User: Which surface of this target, an ArsR-family transcriptional regulator from Actinomycetes, does the minibinder cover?

Target: MATYQSGDVWGALADGTRRAIVERLAHGPSAVGELARDLPVSRPAVSQHLKVLKSAGLVRDRAAGTRRVYQLDPTGLQALRADLDRFWAQALTGYAQKIDEAKGES

Starting binder: SLTKAERVARILKLLAPEIPSSDLLAIAEFMEGAEGVDVDDFIDAFEGDASDEERRRALLKQQRDMNRRIDRILNGQ

Backbone model:
Amino acid sequence: MATYQSGDVWGALADGTRRAIVERLAHGPSAVGELARDLPVSRPAVSQHLKVLKSAGLVRDRAAGTRRVYQLDPTGLQALRADLDRFWAQALTGYAQKIDEAKGES
Amino acid sequence: SLTKAERVARILKLLAPEIPSSDLLAIAEFMEGAEGVDVDDFIDAFEGDASDEERRRALLKQQRDMNRRIDRILNGQ
């Protein structure tokens, strides 16, 4: 019996700017300044969004000279995919249950 | 006056009532805002007079579109 398990990942992806950051990082690693230019969002705002994404396991960072370079975390993205699969299984089960309840009443 | 995300979240609450409403709204916002995912048919099927089969088809389409979106992110597209 599959059950939905809540996670910080959906809260992290509810914000449109954070979704845009994830999409940009899908095309390759990037530093804060590049992300800020590419998304026209301030550098402090990008840094705060990256902290949220990192805390949710969706991005990771490394030092590259004097810069921090961010990239998608493949493990976190695969976990997101697994959570999405469980969500859809529950939604389809809930829909079947709703239909059965309606038919039982008539 | 409800946003598309709010309409999607209401539908998801009917389908999966055990999931907290804050999580459903976050999922709905991801669905509505995700490039390549169009929620209009999903909303129309569940708010209108669509048959059970049409509604099931719309739900499966949303699942496929969302899965394709995540797969594109994983593959660097």

Reply: It covers a largely helical, hydrophobic surface that includes the target's Trp10, Leu13, Leu84, Phe87, Trp88, Leu92 and Tyr95, with charges at Arg19, Glu23 and Arg81. The binder meets it mainly with helices 2 and 4. Every structure and outcome here comes from computational prediction, with no laboratory measurement behind it.

User: Take the best design so far as the baseline for each candidate. How does editing the binder with Leu14Glu + Asp23Asn fare?

Reply: It ranks about level with the start, which remains the baseline. Asp23 hydrogen-bonds to target Tyr4, whereas asparagine only grazes target Ser6 and Gly7. Glu14 gives up leucine's faint contact with target Lys98. The bond to Tyr4 therefore seems dispensable.

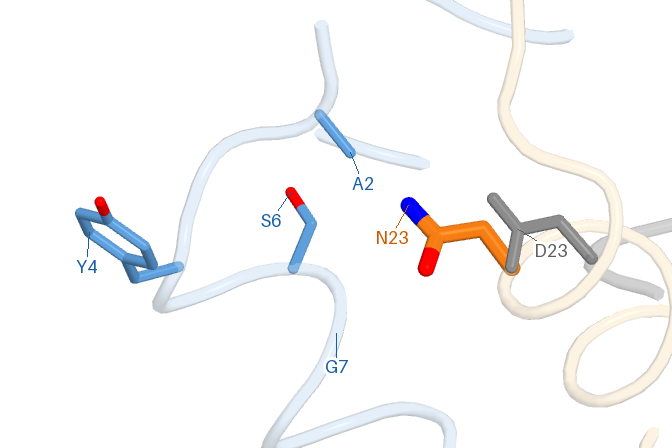
Asp23Asn near target Tyr4, Ser6 and Gly7, with the old side chain gray, the new one orange and target residues blue. Throughout, dashed lines are the polar contacts of just the one model drawn; the description keeps to bonds found in a majority of the models.

User: What about Asp23Val + Leu74Phe?

Reply: The pair is predicted to be tolerated, without displacing the baseline. Valine cannot keep the hydrogen bond to target Tyr4. On helix 4, Phe74 retains leucine's contact with target Leu77 and reaches Gln78 too, for no net benefit.

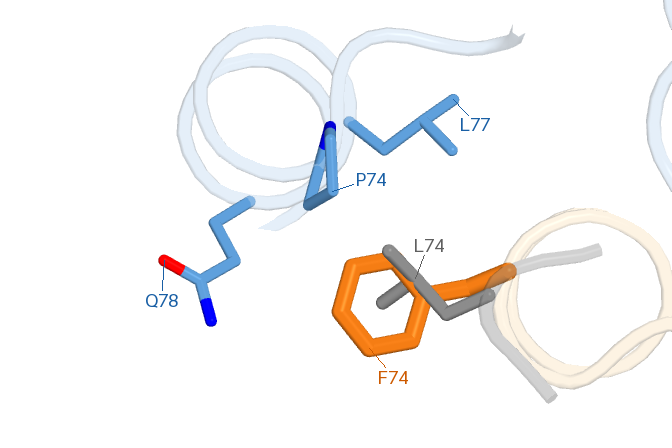
Leu74Phe beside target Pro74, Leu77 and Gln78.

User: And Ala16Phe + Leu59Phe?

Reply: This candidate ranks lower. Loop position 16, previously without a steady partner, now lies against target Phe87 and Ala91. On helix 4, Phe59 keeps target Trp88 and Leu92 but trades Tyr95 for Ala91. Two new rings may crowd this patch, though either could be responsible.

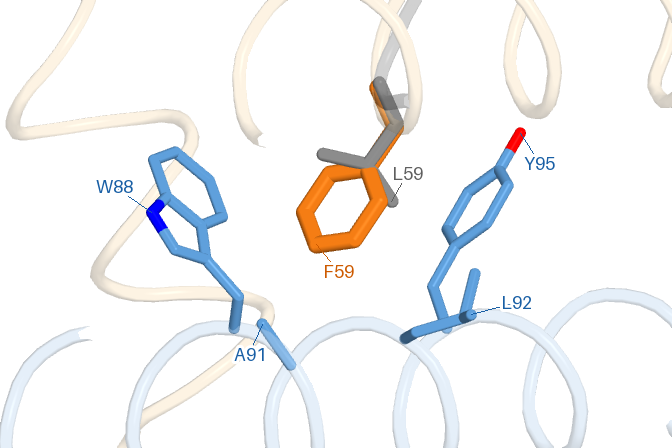
Leu59Phe among target Trp88, Ala91, Leu92 and Tyr95.

User: What happens with Leu60Asn + Asn67Met?

Reply: The ranking hardly moves, so the baseline stays. Asn60 loses most of leucine's contact with target Leu92, while Met67 adds target Leu84 to the existing contact with Arg81. These helix 4 changes may offset each other, or both may matter little.

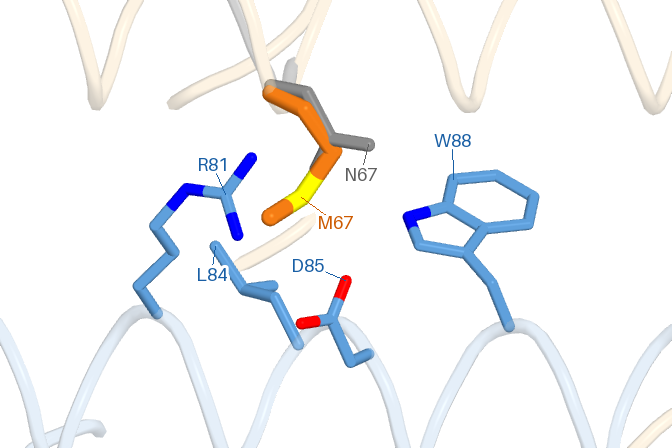
Asn67Met with target Arg81, Leu84, Asp85 and Trp88.

User: How does Gly33Gln + Met66Leu compare?

Reply: It ranks about the same and is not kept. Position 33 on helix 2 only brushes target Arg19 either way. On helix 4, leucine meets target Leu84 and Trp88 as methionine does, suggesting that these similarly sized hydrophobic side chains do the same job.

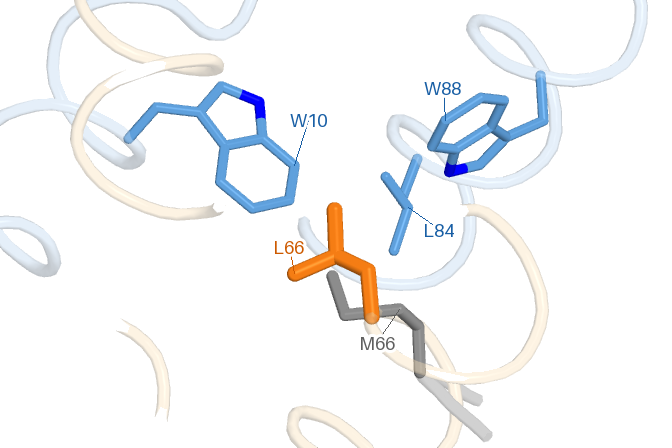
Met66Leu near target Trp10, Leu84 and Trp88.

User: What about Phe30Val + Met66Phe?

Reply: It ranks far higher and becomes the baseline. On helix 2, Val30 keeps target Trp10 and Leu13 and exchanges Arg19 for Ala14. Phe66 keeps target Leu84 and Trp88 and also reaches Trp10, spanning both tryptophans. Elsewhere, binder Met31 gains target Phe87, and the backbone of binder Gly33 hydrogen-bonds to target Arg19.

In effect, an aromatic ring moves from helix 2 to helix 4, where it plausibly fits the hydrophobic surface better. The edits come together, so neither earns the credit alone.

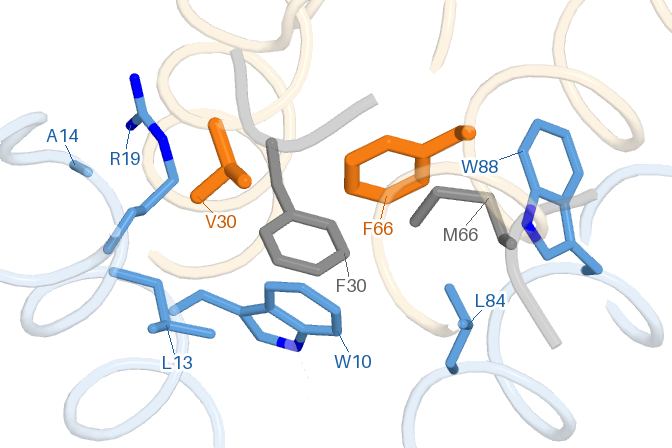
Phe30Val + Met66Phe among target Trp10, Leu13, Ala14, Arg19, Leu84 and Trp88.

User: And Leu15Ile + Glu18Leu?

Reply: That pair is predicted to be severely damaging. In the baseline, Leu15 on helix 1 rests against target Ala91 and Tyr95, and loop residue Glu18 skims target Gln90. The candidate cannot be placed reliably on the target, so its contacts offer no explanation. Isoleucine's branching near the backbone might disturb the helix, but that is conjecture.

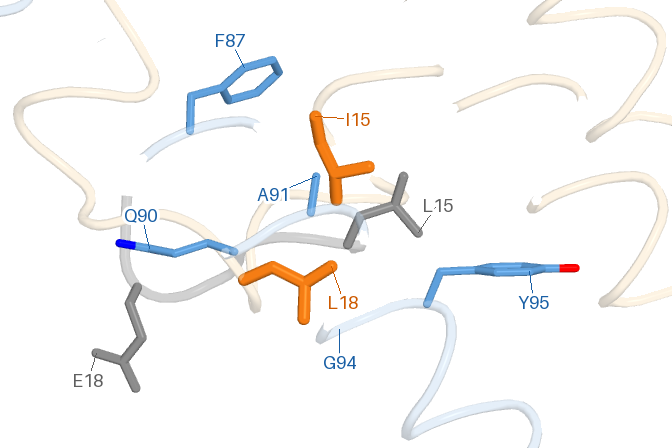
Leu15Ile + Glu18Leu laid onto the baseline's pose, near target Phe87, Gln90, Ala91 and Tyr95.

User: What does Asp23Thr + Gln62Leu do?

Reply: It ranks higher, and both edits carry forward. Asp23, which in this baseline hydrogen-bonds to target Ser6 and the Gly7 backbone, becomes a threonine that simply sits against Gly7. Position 62 on helix 4 touches target Trp88 before and after. Leucine may suit that broad ring better than a polar amide does, though its effect is not isolated.

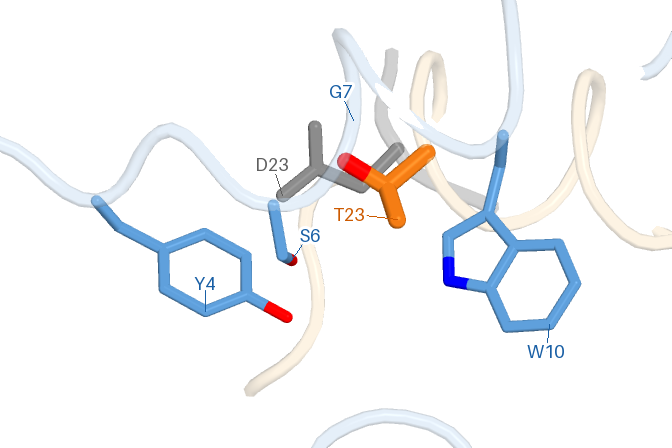
Asp23Thr beside target Tyr4, Ser6, Gly7 and Trp10.

User: How about Leu12Trp + Glu29Asp?

Reply: The candidate ranks lower. On helix 1, Leu12 touches target Phe87, and tryptophan extends that to Trp88 and Ala91, while binder Leu15 loses its hold on Ala91. Position 29 stays marginal, near target Ala14 and Arg19. The large ring may be gaining contacts at a neighbour's expense.

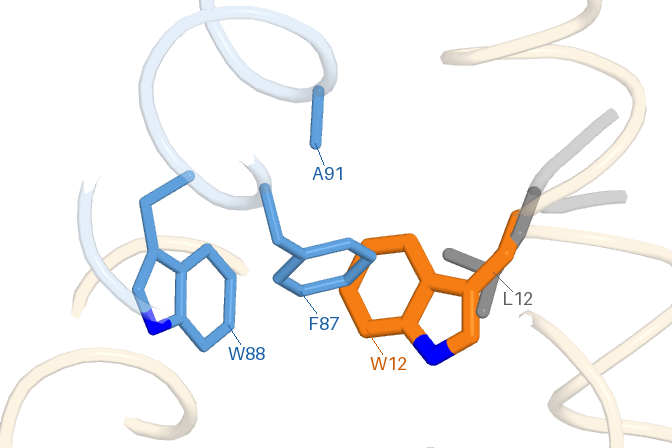
Leu12Trp with target Phe87, Trp88 and Ala91.

User: And Met31Val + Arg55Tyr?

Reply: It ranks far lower. Met31 reaches from helix 2 to target Phe87 and Trp88, but the shorter valine makes no lasting contact. Tyr55 on helix 4 meets target Tyr95 as arginine does, although binder Phe46 loses that partner. Lost packing around these target aromatics is a likely cause.

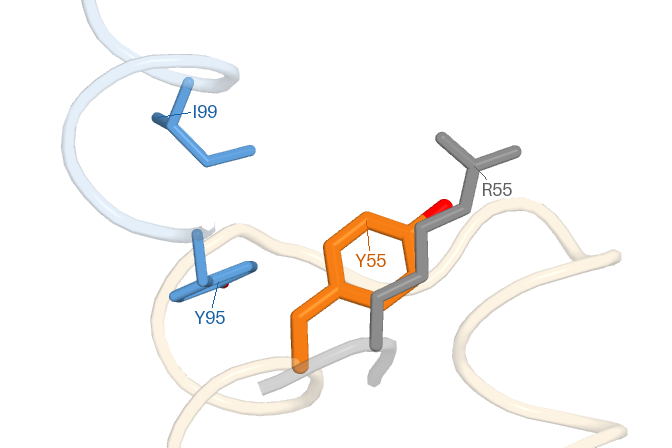
Arg55Tyr beside target Tyr95 and Ile99.

User: What comes of Leu15Gln + Ala26Met?

Reply: These edits are predicted to be strongly damaging. Polar Gln15 keeps target Ala91 but loses Tyr95. On helix 2, Ala26 touches only target Trp10, while methionine spreads to Gly7 and Gly11, and binder Thr23 loses Gly7. Both replacements of Leu15 accompany steep falls, which hints that leucine matters, though extra bulk at 26 could also hurt.

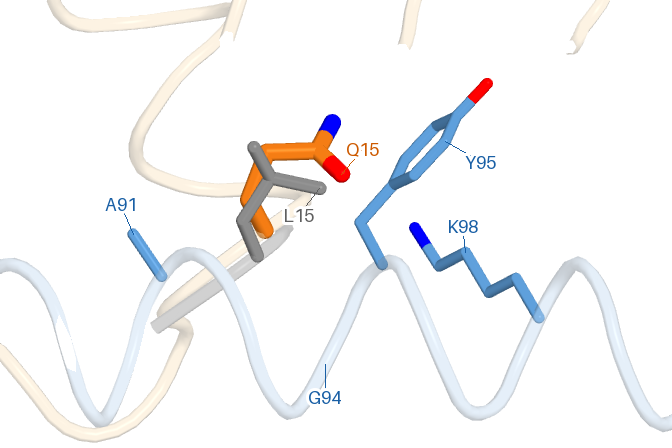
Leu15Gln near target Ala91, Gly94, Tyr95 and Lys98.

User: How does Leu62Tyr + Gln63Tyr fare?

Reply: It ranks much lower. Both helix 4 positions still contact target Trp88, and Tyr63 adds target Leu92, but binder Met31 loses both target Phe87 and Trp88. The tyrosines may crowd the methionine away from those rings.

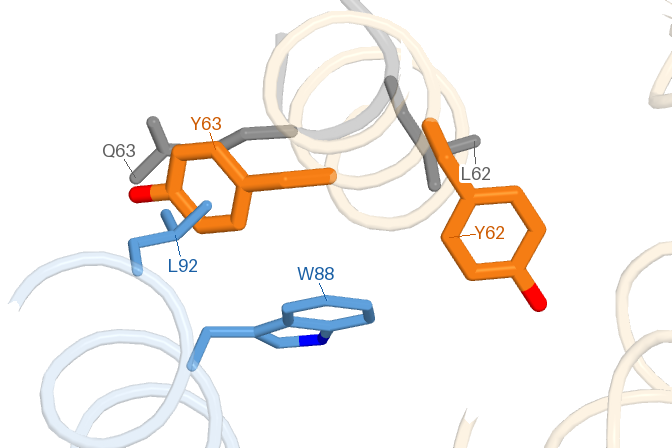
Leu62Tyr + Gln63Tyr beside target Trp88 and Leu92.

User: What about Ala16Arg + Phe66Val?

Reply: This one also ranks far lower. Of phenylalanine's target partners, Val66 keeps only Trp88, losing Trp10 and Leu84. Where Ala16 just rests against target Gln90, arginine adds a hydrogen bond to it and touches target Phe87, but brings its positive charge close to target Arg86. Both repulsion and an underfilled hydrophobic site could contribute.

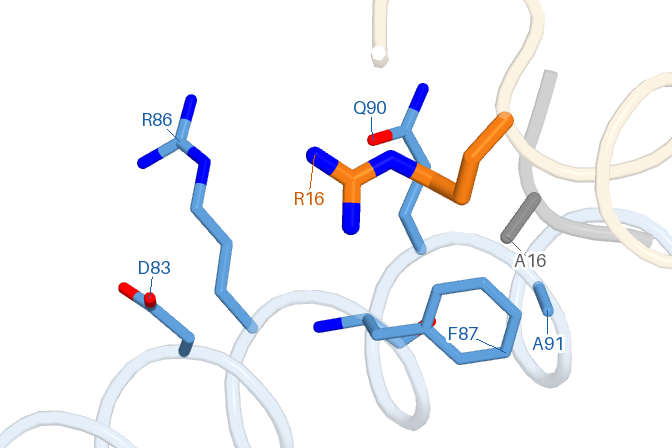
Ala16Arg among target Asp83, Arg86, Phe87 and Gln90.

User: And Ile27Leu + Gln63Lys?

Reply: The pair is predicted to be tolerated, leaving the baseline unchanged. Leu27 on helix 2 preserves isoleucine's contacts with target Trp10 and Phe87. Lys63 keeps target Trp88 and adds Leu92, probably through the flexible hydrocarbon part of its side chain.

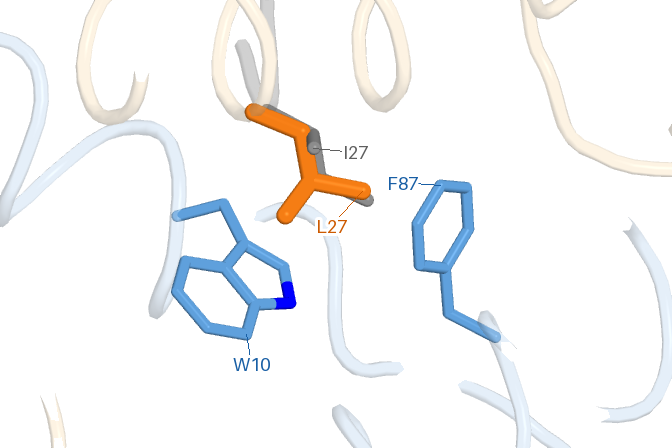
Ile27Leu with target Trp10 and Phe87.

User: What happens with Arg69Tyr + Leu74Ile?

Reply: It is predicted to be advantageous and becomes the baseline. On helix 4, Arg69's salt bridge to target Glu23 gives way to a tyrosine that both hydrogen-bonds to the glutamate and lies against it. Ile74 keeps target Leu77 and swaps Leu80 for Arg81, while binder Ile70 gains target Trp10 and Leu80. This end of the helix may seat better, through either edit or both.

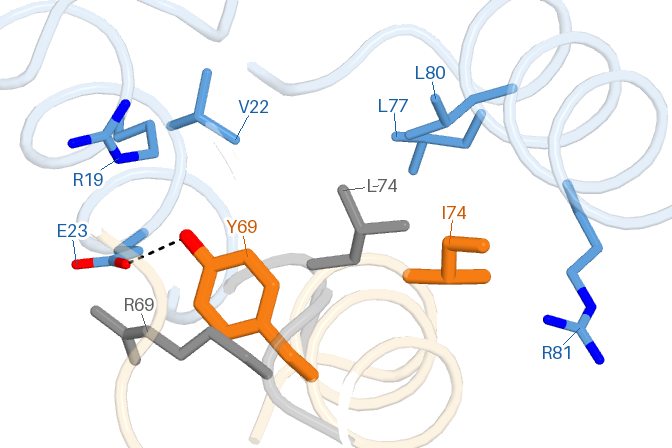
Arg69Tyr + Leu74Ile near target Glu23, Leu77, Leu80 and Arg81.

User: How does Val30Leu + Leu59Ile compare?

Reply: It ranks lower. Val30 touches only target Leu13 in this baseline; leucine adds target Trp10 and Arg19, the set the starting phenylalanine has, and binder Ile70 loses Trp10. Ile59 retains target Leu92 and Tyr95, but binder Arg56 no longer packs against Tyr95. Position 30 may prefer a compact side chain, although the altered branching at 59 could also be responsible.

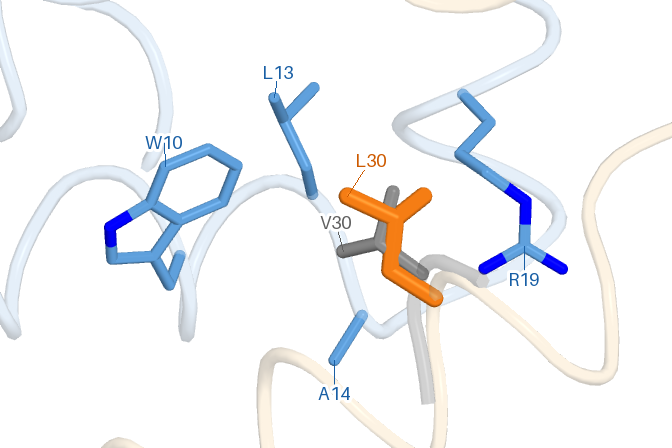
Val30Leu among target Trp10, Leu13, Ala14 and Arg19.

User: What about Ile19Thr + Glu29Asn?

Reply: The rank is essentially unchanged, and the baseline stands. Loop residue Ile19 leans on target Phe87 and Gln90, whereas threonine offers a hydrogen bond to Gln90, perhaps compensating for the lost packing. Position 29 on helix 2 touches target Ala14 with or without its charge.

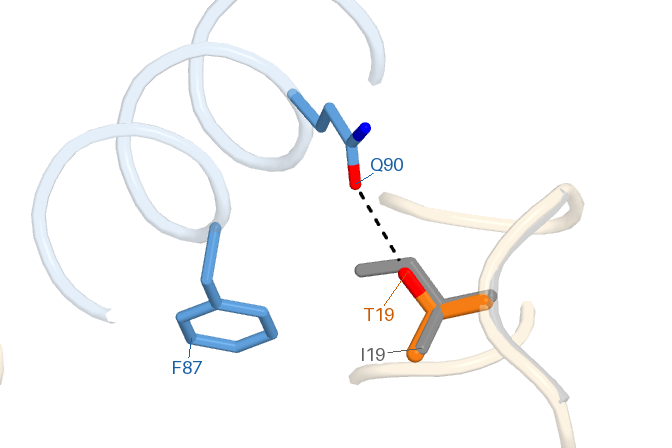
Ile19Thr beside target Phe87 and Gln90.

User: And Leu60Phe + Gly76Asn?

Reply: It ranks about level and is not carried forward. Phe60 firms up a glancing contact with target Leu92. In the binder's tail, Asn76 meets target Ala26 and hydrogen-bonds to His27, both of which glycine scarcely reaches. The contacts do not explain why these additions bring no gain.

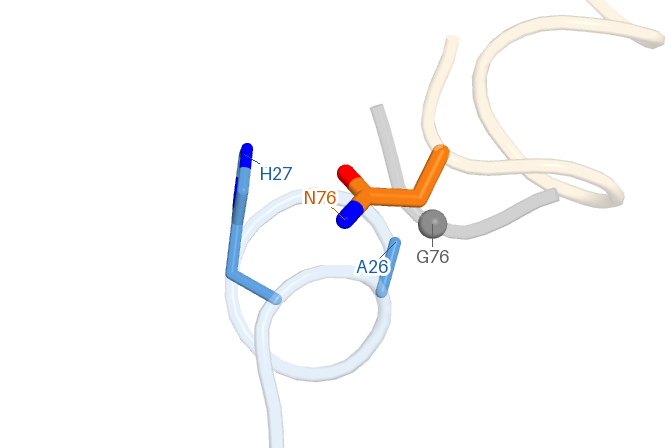
Gly76Asn near target Ala26 and His27.

User: Which design is best overall?

Reply: The one combining Phe30Val + Met66Phe, Asp23Thr + Gln62Leu and Arg69Tyr + Leu74Ile. It ranks far higher than the start, and its interface is predicted with confidence.

Final binder: SLTKAERVARILKLLAPEIPSSTLLAIAEVMEGAEGVDVDDFIDAFEGDASDEERRRALLKLQRDFNRYIDRIINGQ

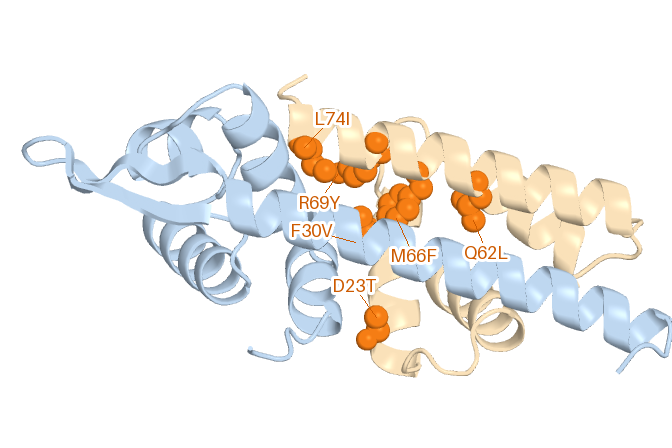
The final complex, with the target pale blue, the binder pale orange and side chains that differ from the start as orange spheres.

User: What does this target want from a binder?

Reply: The predictions favor well-fitted hydrophobic side chains around the target's Trp10, Phe87, Trp88 and Tyr95, although paired edits make each positional preference an inference. At the centre, that means an aromatic ring at binder position 66 together with a compact valine at 30, a long methionine at 31 and leucine at 62. Binder Leu15 and Leu59 cover target Tyr95, and binder Leu12 covers target Phe87. Position 27 accepts isoleucine or leucine.

Toward the edge, the predictions favor binder Tyr69 against target Glu23, paired with binder Ile74 against target Leu77 and Arg81. Binder positions 19, 23 and 60 appear permissive.

They disfavor shortening the binder's side chains at 31 or 66, replacing its leucines at 15 or 59, and placing positive charge near target Arg86. Added bulk at binder positions 12, 16, 26 or 30, or tyrosines at both 62 and 63, also accompanies lower ranks. A larger side chain often touches more of this target while costing a neighbour its contacts, so judge each edit by the packing around it as well as its own.